# Mutating a nanobody against an eclosion hormone-like protein

The target, an eclosion hormone-like protein from Rhipicephalinae ticks: MTWKPQLNWACVAIAVVHLVAARISTRLPEATMICIENCGQCKIMYGEYFDGGKCAEECVSTVGYIQPDCDIADTIIKYLRRKP

The starting nanobody: QVQLVESGGGLVQAGGSLRLSCAASGSISSIWAMGWYRQAPGKQRDFLAVILSSGSAVYADSVKGRFTISRDNAKNTAYLQMNSLKVEDTAVYYCAALQGWYDPSRYWGQGTQVTVSS

Modelled complex:
Amino acid sequence: MTWKPQLNWACVAIAVVHLVAARISTRLPEATMICIENCGQCKIMYGEYFDGGKCAEECVSTVGYIQPDCDIADTIIKYLRRKP
Amino acid sequence: QVQLVESGGGLVQAGGSLRLSCAASGSISSIWAMGWYRQAPGKQRDFLAVILSSGSAVYADSVKGRFTISRDNAKNTAYLQMNSLKVEDTAVYYCAALQGWYDPSRYWGQGTQVTVSS
């Protein structure tokens, strides 16, 4: 074994910088607008069963961190109602 | 069809202020969100702020504390108050809107030029 175990500190530092940059990018305010657009699509799809207002407000309060996907129940179940 | 018309752009000295307006018209019922973007030559279009019909708003970090978004729901108009302007704020400013209930499309205005001179 002719070289150190490979927690190379330069590579770790570069990886950490890239991870921080990626997190900053995923919090970009554009994500908020996309989040609100997705709420609108879900409201069209589910009509009165979908609470579009609650969805959009949470997009703003979380700066787009929530990512509703109208095809993935787990992402939207909290906005769905049983009664029209 | 929703039409958006921006106004209020122009030339201003660094440290100055401008207020942009974006009026929505056409076949509209309720606009869920209105927002502002800008694009400098050779750069991607950048998000600045969005405001919901409720008044809830979020800002890009680059303009927090200097820019304020507001809206008048009765007029379907959004405003962007820009204070403490810098040369790097020079760009074409675009309004965007989401109508919501039966049209998920994002609508764009034609843009208004803002030029900040030193």
């Amino acid at each position: 074994m002719t070289w150190k175990p490979q927690l190379n500190w330069a590579c770790v530092a570069i990886a950490v910088v890239h991870l921080v940059a990626a997190r900053i990018s995923t919090r970009l305010p554009e994500a908020t607008m996309i989040c609100i657009e997705n709420c609108g699509q879900c409201k069209i799809m589910y009509g009165e069963y979908f609470d579009g207002g609650k969805c959009a407000e949470e997009c703003v309060s979380t700066v787009g961190y929530i990512q509703p996907d109208c095809d993935i129940a787990d992402t939207i179940i909290k906005y769905l109602r049983r009664k029209p | 069809q929703v039409q958006l018309v921006e106004s209020g752009g122009g030339l201003v000295q660094a440290g100055g202020s401008l207020r942009l307006s974006c009026a929505a018209s056409g076949s509209i019922s309720s606009i869920w969100a209105m927002g502002w973007y800008r694009q400098a030559p050779g750069k991607q279009r950048d998000f600045l702020a969005v405001i919901l019909s409720s008044g809830s708003a979020v800002y890009a970090d680059s303009v927090k504390g200097r820019f304020t978004i507001s809206r008048d729901n009765a007029k379907n108009t959004a405003y962007l108050q820009m204070n403490s302007l810098k040369v790097e704020d020079t760009a074409v400013y675009y309004c965007a809107a989401l109508q919501g209930w039966y049209d998920p499309s994002r609508y764009w205005g034609q843009g208004t030029q803002v030029t900040v001179s030193s």

The site is mostly helical. It combines the target's nonpolar M33, I36, I44 and V60, small G40, G52 and A56, and acidic E37 and E57, with E30 on a loop. Numbering is sequential along each chain and follows no antibody scheme.

Nothing here is assayed; all structures and binding effects are model predictions. Mutations are in the binder, and each mutant is compared with its parent, the best design so far.

## W32I

Problem: Would W32I outcompete the parent for the target?

Solution: Plausibly not; they are predicted to be evenly matched, so the parent stays. In CDR1, W32 rests against target C39, G40, K43 and G52, whereas isoleucine only grazes target I36. Binder W101 takes over much of the vacated surface, which may compensate.

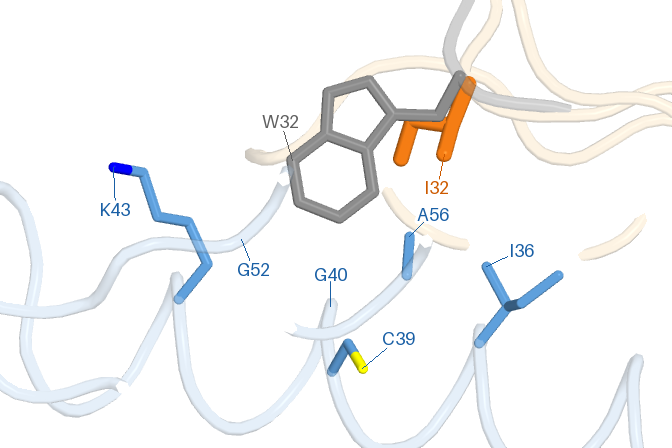
W32I, old side chain gray and new orange, with target I36, C39, G40, K43, G52 and A56 in blue. Dashes in these pictures mark polar contacts in a single prediction; the description keeps to bonds found in a majority of the models.

## L98H

Problem: What is the expected binding outcome of L98H?

Solution: Probably diminished binding. In CDR3, L98 lies against target M33, I36 and E37. The mutant cannot be placed reliably, but polar histidine may suit this largely greasy patch poorly.

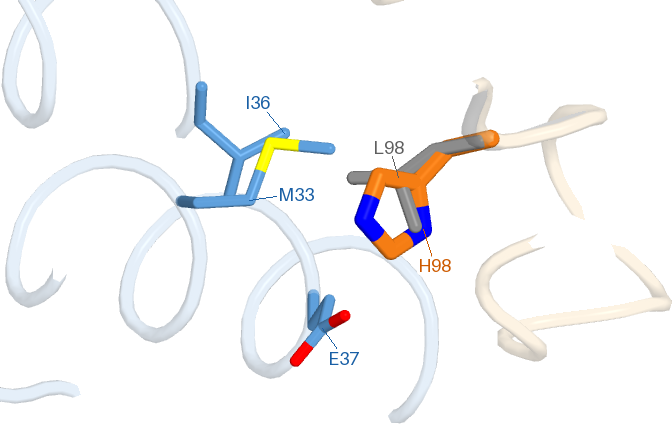
L98H on the parent's pose, with target M33, I36 and E37.

## V58A

Problem: Should V58A bind worse than the parent?

Solution: No, it is predicted to bind better and becomes the parent. In CDR2, valine contacts target T32 and V63, while alanine just brushes target T32 and V60. Binder W32 gains target A56, so a smaller side chain may let the nanobody settle more comfortably.

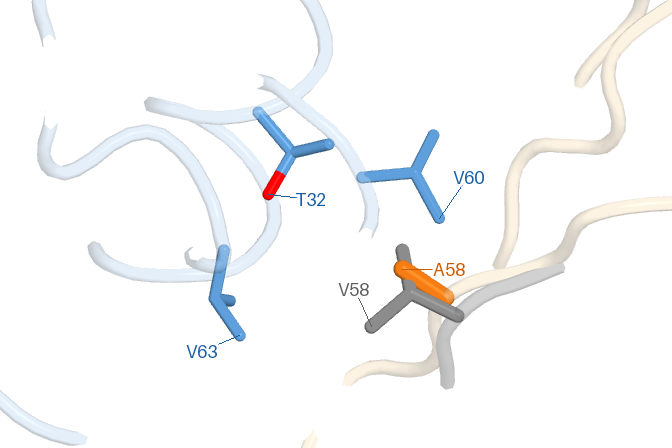
V58A with target T32, V60 and V63.

## Y102E

Problem: Does Y102E tighten or loosen binding?

Solution: Seemingly neither, as modelled, and the parent stays. This CDR3 tyrosine only skims target I44, and glutamate finds no lasting partner, so little appears to be at stake.

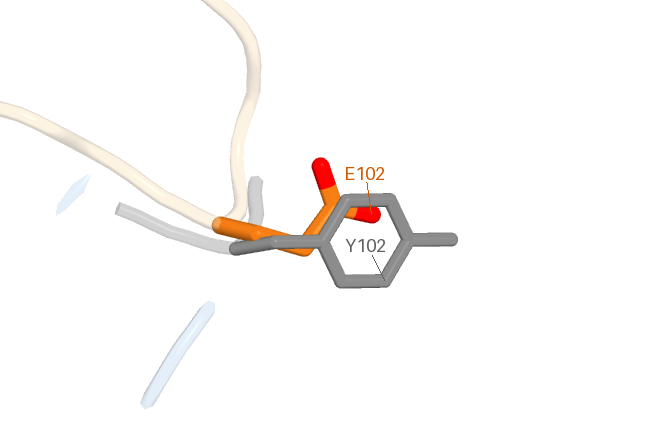
Y102E, with no target residue close enough to draw.

## A33S

Problem: Would you expect A33S to help the binder engage the target?

Solution: No, it is predicted to hinder engagement greatly. In CDR1, alanine sits against target I36, while serine makes only glancing contact with target M33 and I36. A hydroxyl may be costly to bury beside these nonpolar side chains.

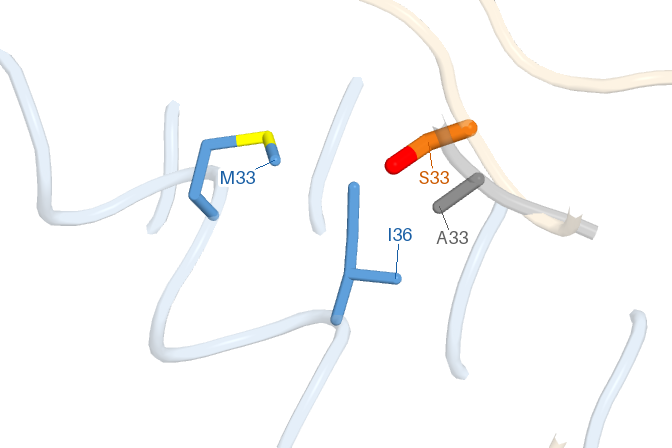
A33S with target M33 and I36.

## P104V/R106L

Problem: Would P104V/R106L outcompete the parent?

Solution: No, it is predicted to lose by a wide margin. In the parent's CDR3, P104 contacts target I44, and R106 forms salt bridges with target E30 and E37. The mutant has no dependable pose. Leucine cannot pair with those acids, a plausible cost, though P104V may contribute.

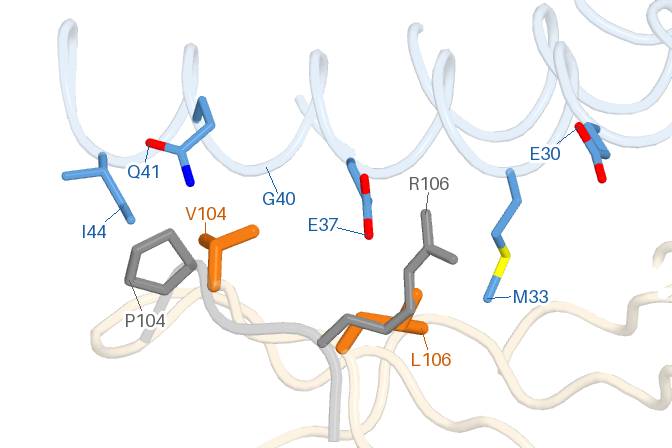
P104V/R106L with target E30, M33, E37, G40, Q41 and I44.

## V50F/A58D

Problem: What should V50F/A58D do to binding?

Solution: Greatly diminished binding is predicted. In CDR2, V50 fits against target T32, M33 and I36, and A58 grazes target T32 and V60. The mutant's placement is uncertain; phenylalanine may crowd the helix, or aspartate may bury an unpaired charge.

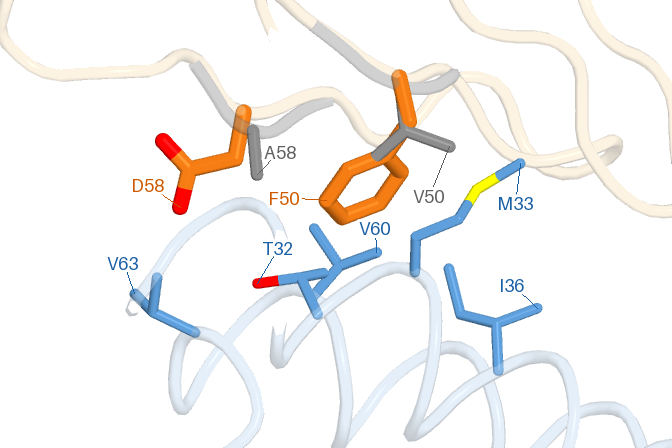
V50F/A58D on the parent's pose, with target T32, M33, I36, V60 and V63.

## V50M/G100W/R106K

Problem: Should V50M/G100W/R106K bind worse than the parent?

Solution: Yes, far worse by prediction. The mutations lengthen V50 beside target I36, add bulk where G100 skims target G40 and I44, and shorten the side chain bridging target E30 and E37. Without a trustworthy pose, contacts cannot say which matters.

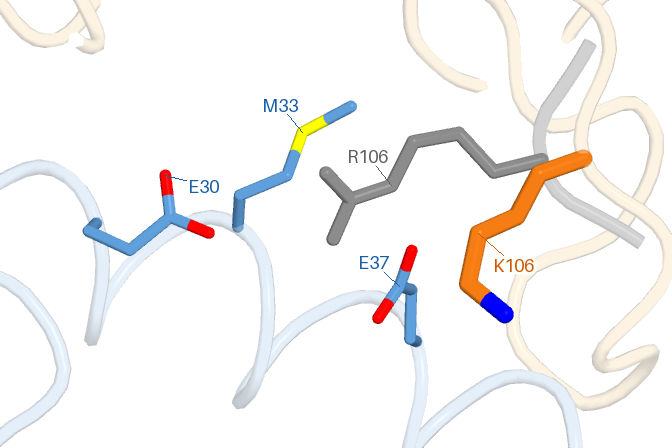
R106K on the parent's pose, with target E30, M33 and E37.

## W32I with A58 in place

Problem: On this parent, does W32I tighten or loosen binding?

Solution: Seemingly neither in the prediction, so W32 stays. Tryptophan here covers target I36, C39, G40, G52 and A56, and isoleucine keeps only a light touch on I36. Binder W101 gains target C39 and A56, again suggesting compensation.

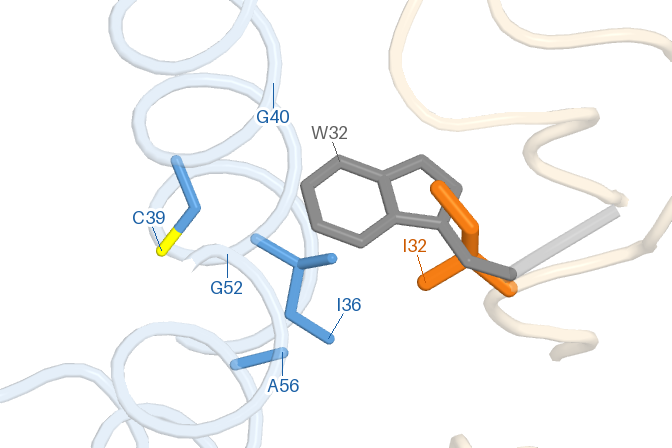
W32I with target I36, C39, G40, G52 and A56.

## G100I/P104L

Problem: Would you expect G100I/P104L to aid engagement?

Solution: Yes, it is predicted to help, and both mutations carry forward. I100 presses against target G40 and I44, which glycine hardly reaches. L104 trades proline's contact with target I44 for target E37 and Q41. The aliphatic side chains probably fill space along the helix, though neither is tested alone.

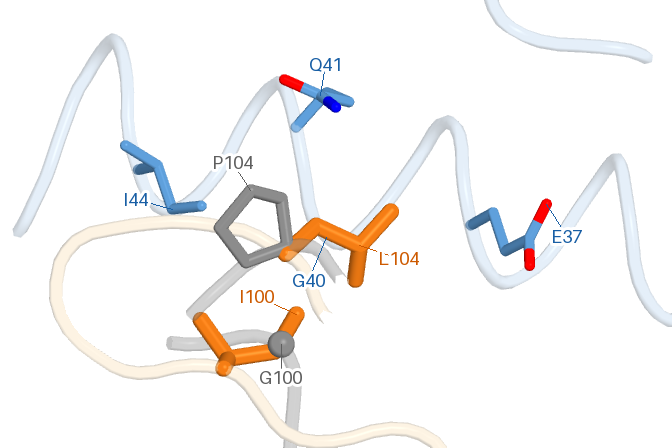
G100I/P104L with target E37, G40, Q41 and I44.

## Y102E/D103E/S105I

Problem: Would Y102E/D103E/S105I outcompete the parent?

Solution: Yes, plausibly; it is predicted to bind better and becomes the parent. The contacts do not explain why. Before and after, binder positions 102 and 103 only brush target I44, and 105 has no stable target contact.

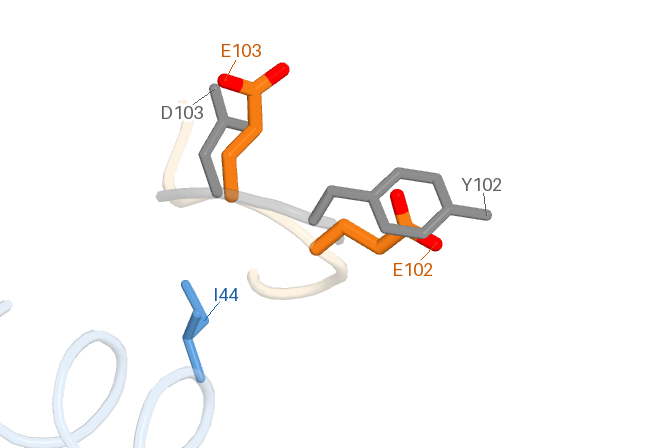
Y102E/D103E with target I44.

## L52G/L98R

Problem: What is the expected outcome of L52G/L98R?

Solution: Probably much weaker binding, the model predicts. In CDR2, L52 nestles among target I36, A56, E57 and V60, while binder L98 covers target M33, I36 and E37. No reliable pose emerges. Glycine may leave a cavity, and arginine may force charge onto nonpolar surface.

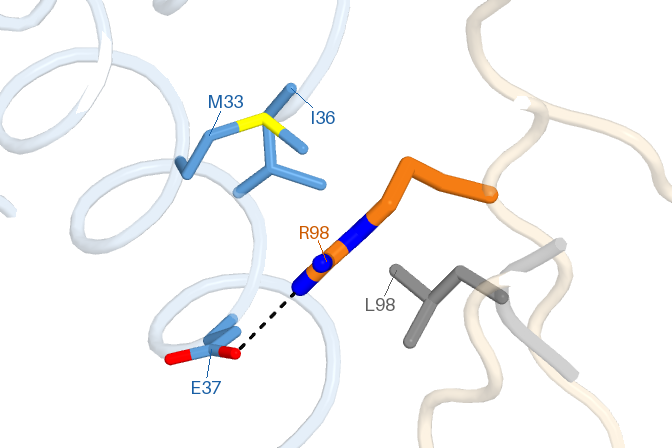
L98R with target M33, I36 and E37.

## L52R/S56G/R106K

Problem: Should L52R/S56G/R106K bind worse than the parent?

Solution: Yes, it is predicted to bind far worse. R52 gains a salt bridge with target E57 but loses target V60, and S56G removes a hydrogen bond to that same E57. K106 pairs only with target E37, and binder Y37 also loses target E30. One new salt bridge apparently cannot repay these losses.

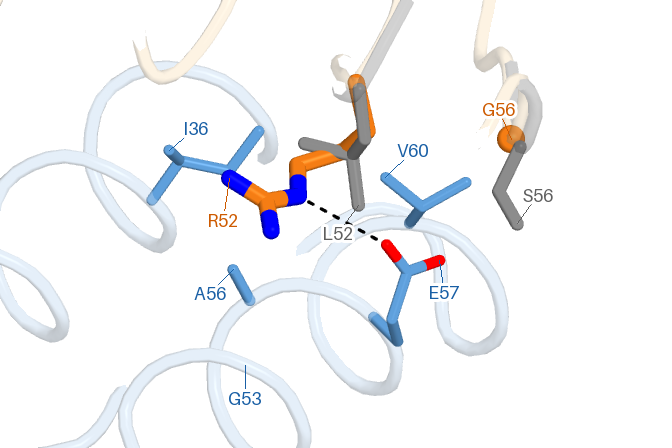
L52R/S56G with target I36, G53, A56, E57 and V60.

## S54L/L98Y

Problem: With S54L/L98Y, is binding tightened or loosened?

Solution: Greatly loosened, by the look of the prediction. S54L removes a hydrogen bond to target E57. Y98 keeps target M33 but loses I36 and E37, perhaps because its ring fits poorly. Binder Y37 also lets go of target E30, and new framework contacts seem not to compensate.

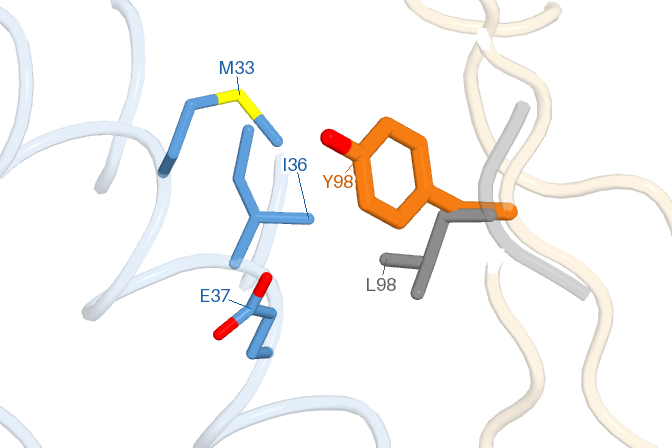
L98Y with target M33, I36 and E37.

## L52H/S54H/S56F

Problem: Would you expect L52H/S54H/S56F to help engagement?

Solution: No, it is predicted to hinder it severely. In the parent, both serines hydrogen-bond to target E57, and L52 lies against target I36, A56, E57 and V60. The mutant's pose is unresolved, but three rings may be too bulky for this arrangement.

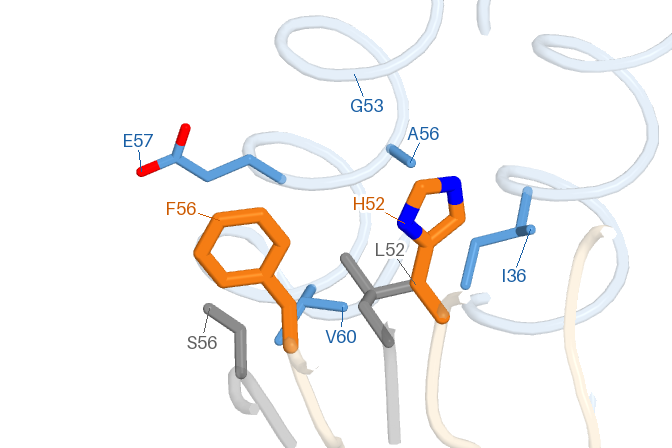
L52H/S56F with target I36, G53, A56, E57 and V60.

## W32Y/L52N/A58M

Problem: Would W32Y/L52N/A58M outcompete the parent?

Solution: No, it is predicted to lose heavily, and cannot be placed with confidence. Binder W32, over target C39 and G40, tolerates isoleucine in earlier parents. Suspicion therefore leans toward polar N52 near target I36 or bulky M58 near target T32 and V60, without clearing tyrosine.

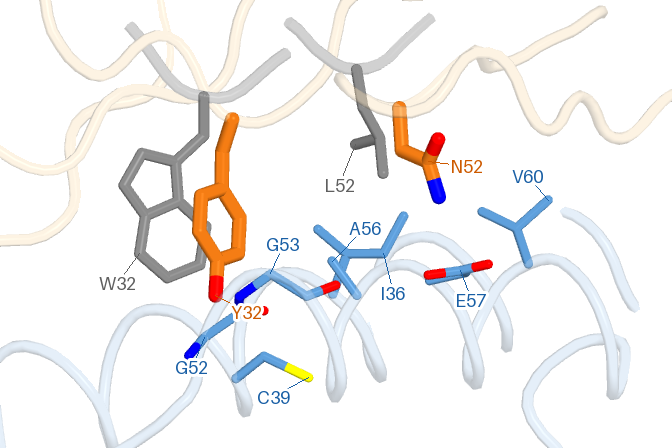
W32Y/L52N with target I36, C39, G52, A56, E57 and V60.

## I100W/E103D/L104F

Problem: What binding outcome is expected of I100W/E103D/L104F?

Solution: Sharply diminished binding is predicted. W100 keeps target I44 but swaps G40 for K43, while binder positions 103 and 104 keep their partners. Farther off, binder Y37 loses target E30 and binder L52 loses target I36, suggesting that the larger rings disturb the overall fit.

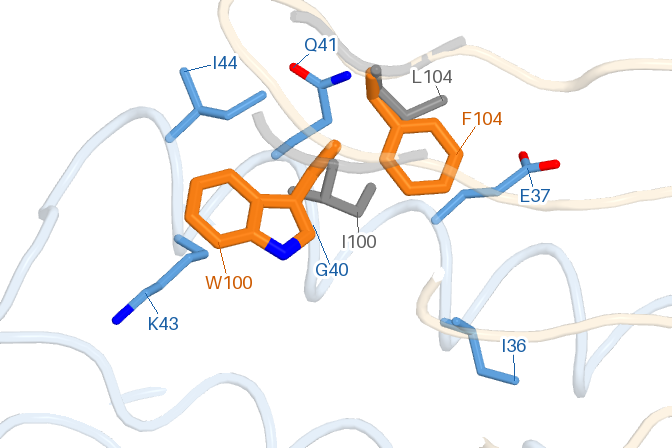
I100W/L104F with target I36, E37, G40, Q41, K43 and I44.

## L52F/A57V

Problem: Should L52F/A57V bind worse than the parent?

Solution: Yes, far worse as computed. Of leucine's target partners, F52 retains only A56, and A57V loses a faint contact with target V60. The nanobody shifts, breaking the hydrogen bond from its Y37 to target E30. Extra bulk in CDR2 may push it out of position.

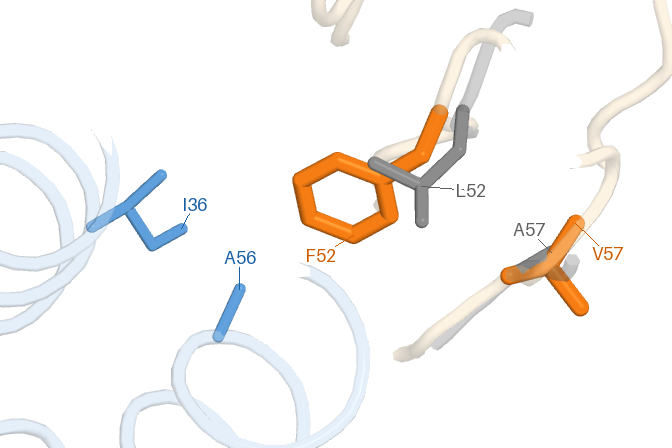
L52F/A57V with target I36 and A56, the parent laid onto the mutant's pose.

## What this target wants

The best design carries V58A/G100I/Y102E/D103E/P104L/S105I and is predicted to bind far better than the start, with a confidently modelled interface.

Its sequence: QVQLVESGGGLVQAGGSLRLSCAASGSISSIWAMGWYRQAPGKQRDFLAVILSSGSAAYADSVKGRFTISRDNAKNTAYLQMNSLKVEDTAVYYCAALQIWEELIRYWGQGTQVTVSS

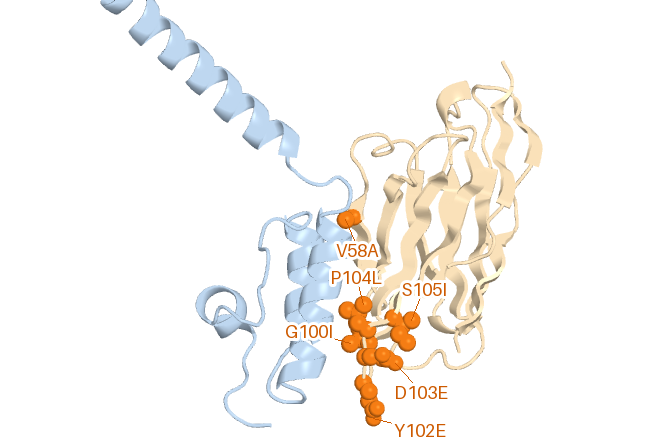
The final complex, target pale blue and binder pale orange, with side chains that differ from the start as orange spheres.

The predictions favor an aliphatic core, with binder V50, L52 and L98 gathered around target I36. They also favor alanine at binder positions 33 and 58, and the binder pair I100 and L104 along the target helix near G40. Binder W32 covers a broad patch but can give way to isoleucine, apparently with help from W101.

Around that core, the favored designs give the target's acids polar partners. Binder R106 bridges target E30 and E37, framework Y37 hydrogen-bonds to target E30 with binder F47 alongside, and binder S54 and S56 hydrogen-bond to target E57.

The predictions argue most directly against serine at binder position 33 and histidine at 98. From combined mutations, where blame is less certain, they also discourage replacing L52, R106 or the two serines, putting large rings at 50, 100 or 104, and adding charge or bulk at 58.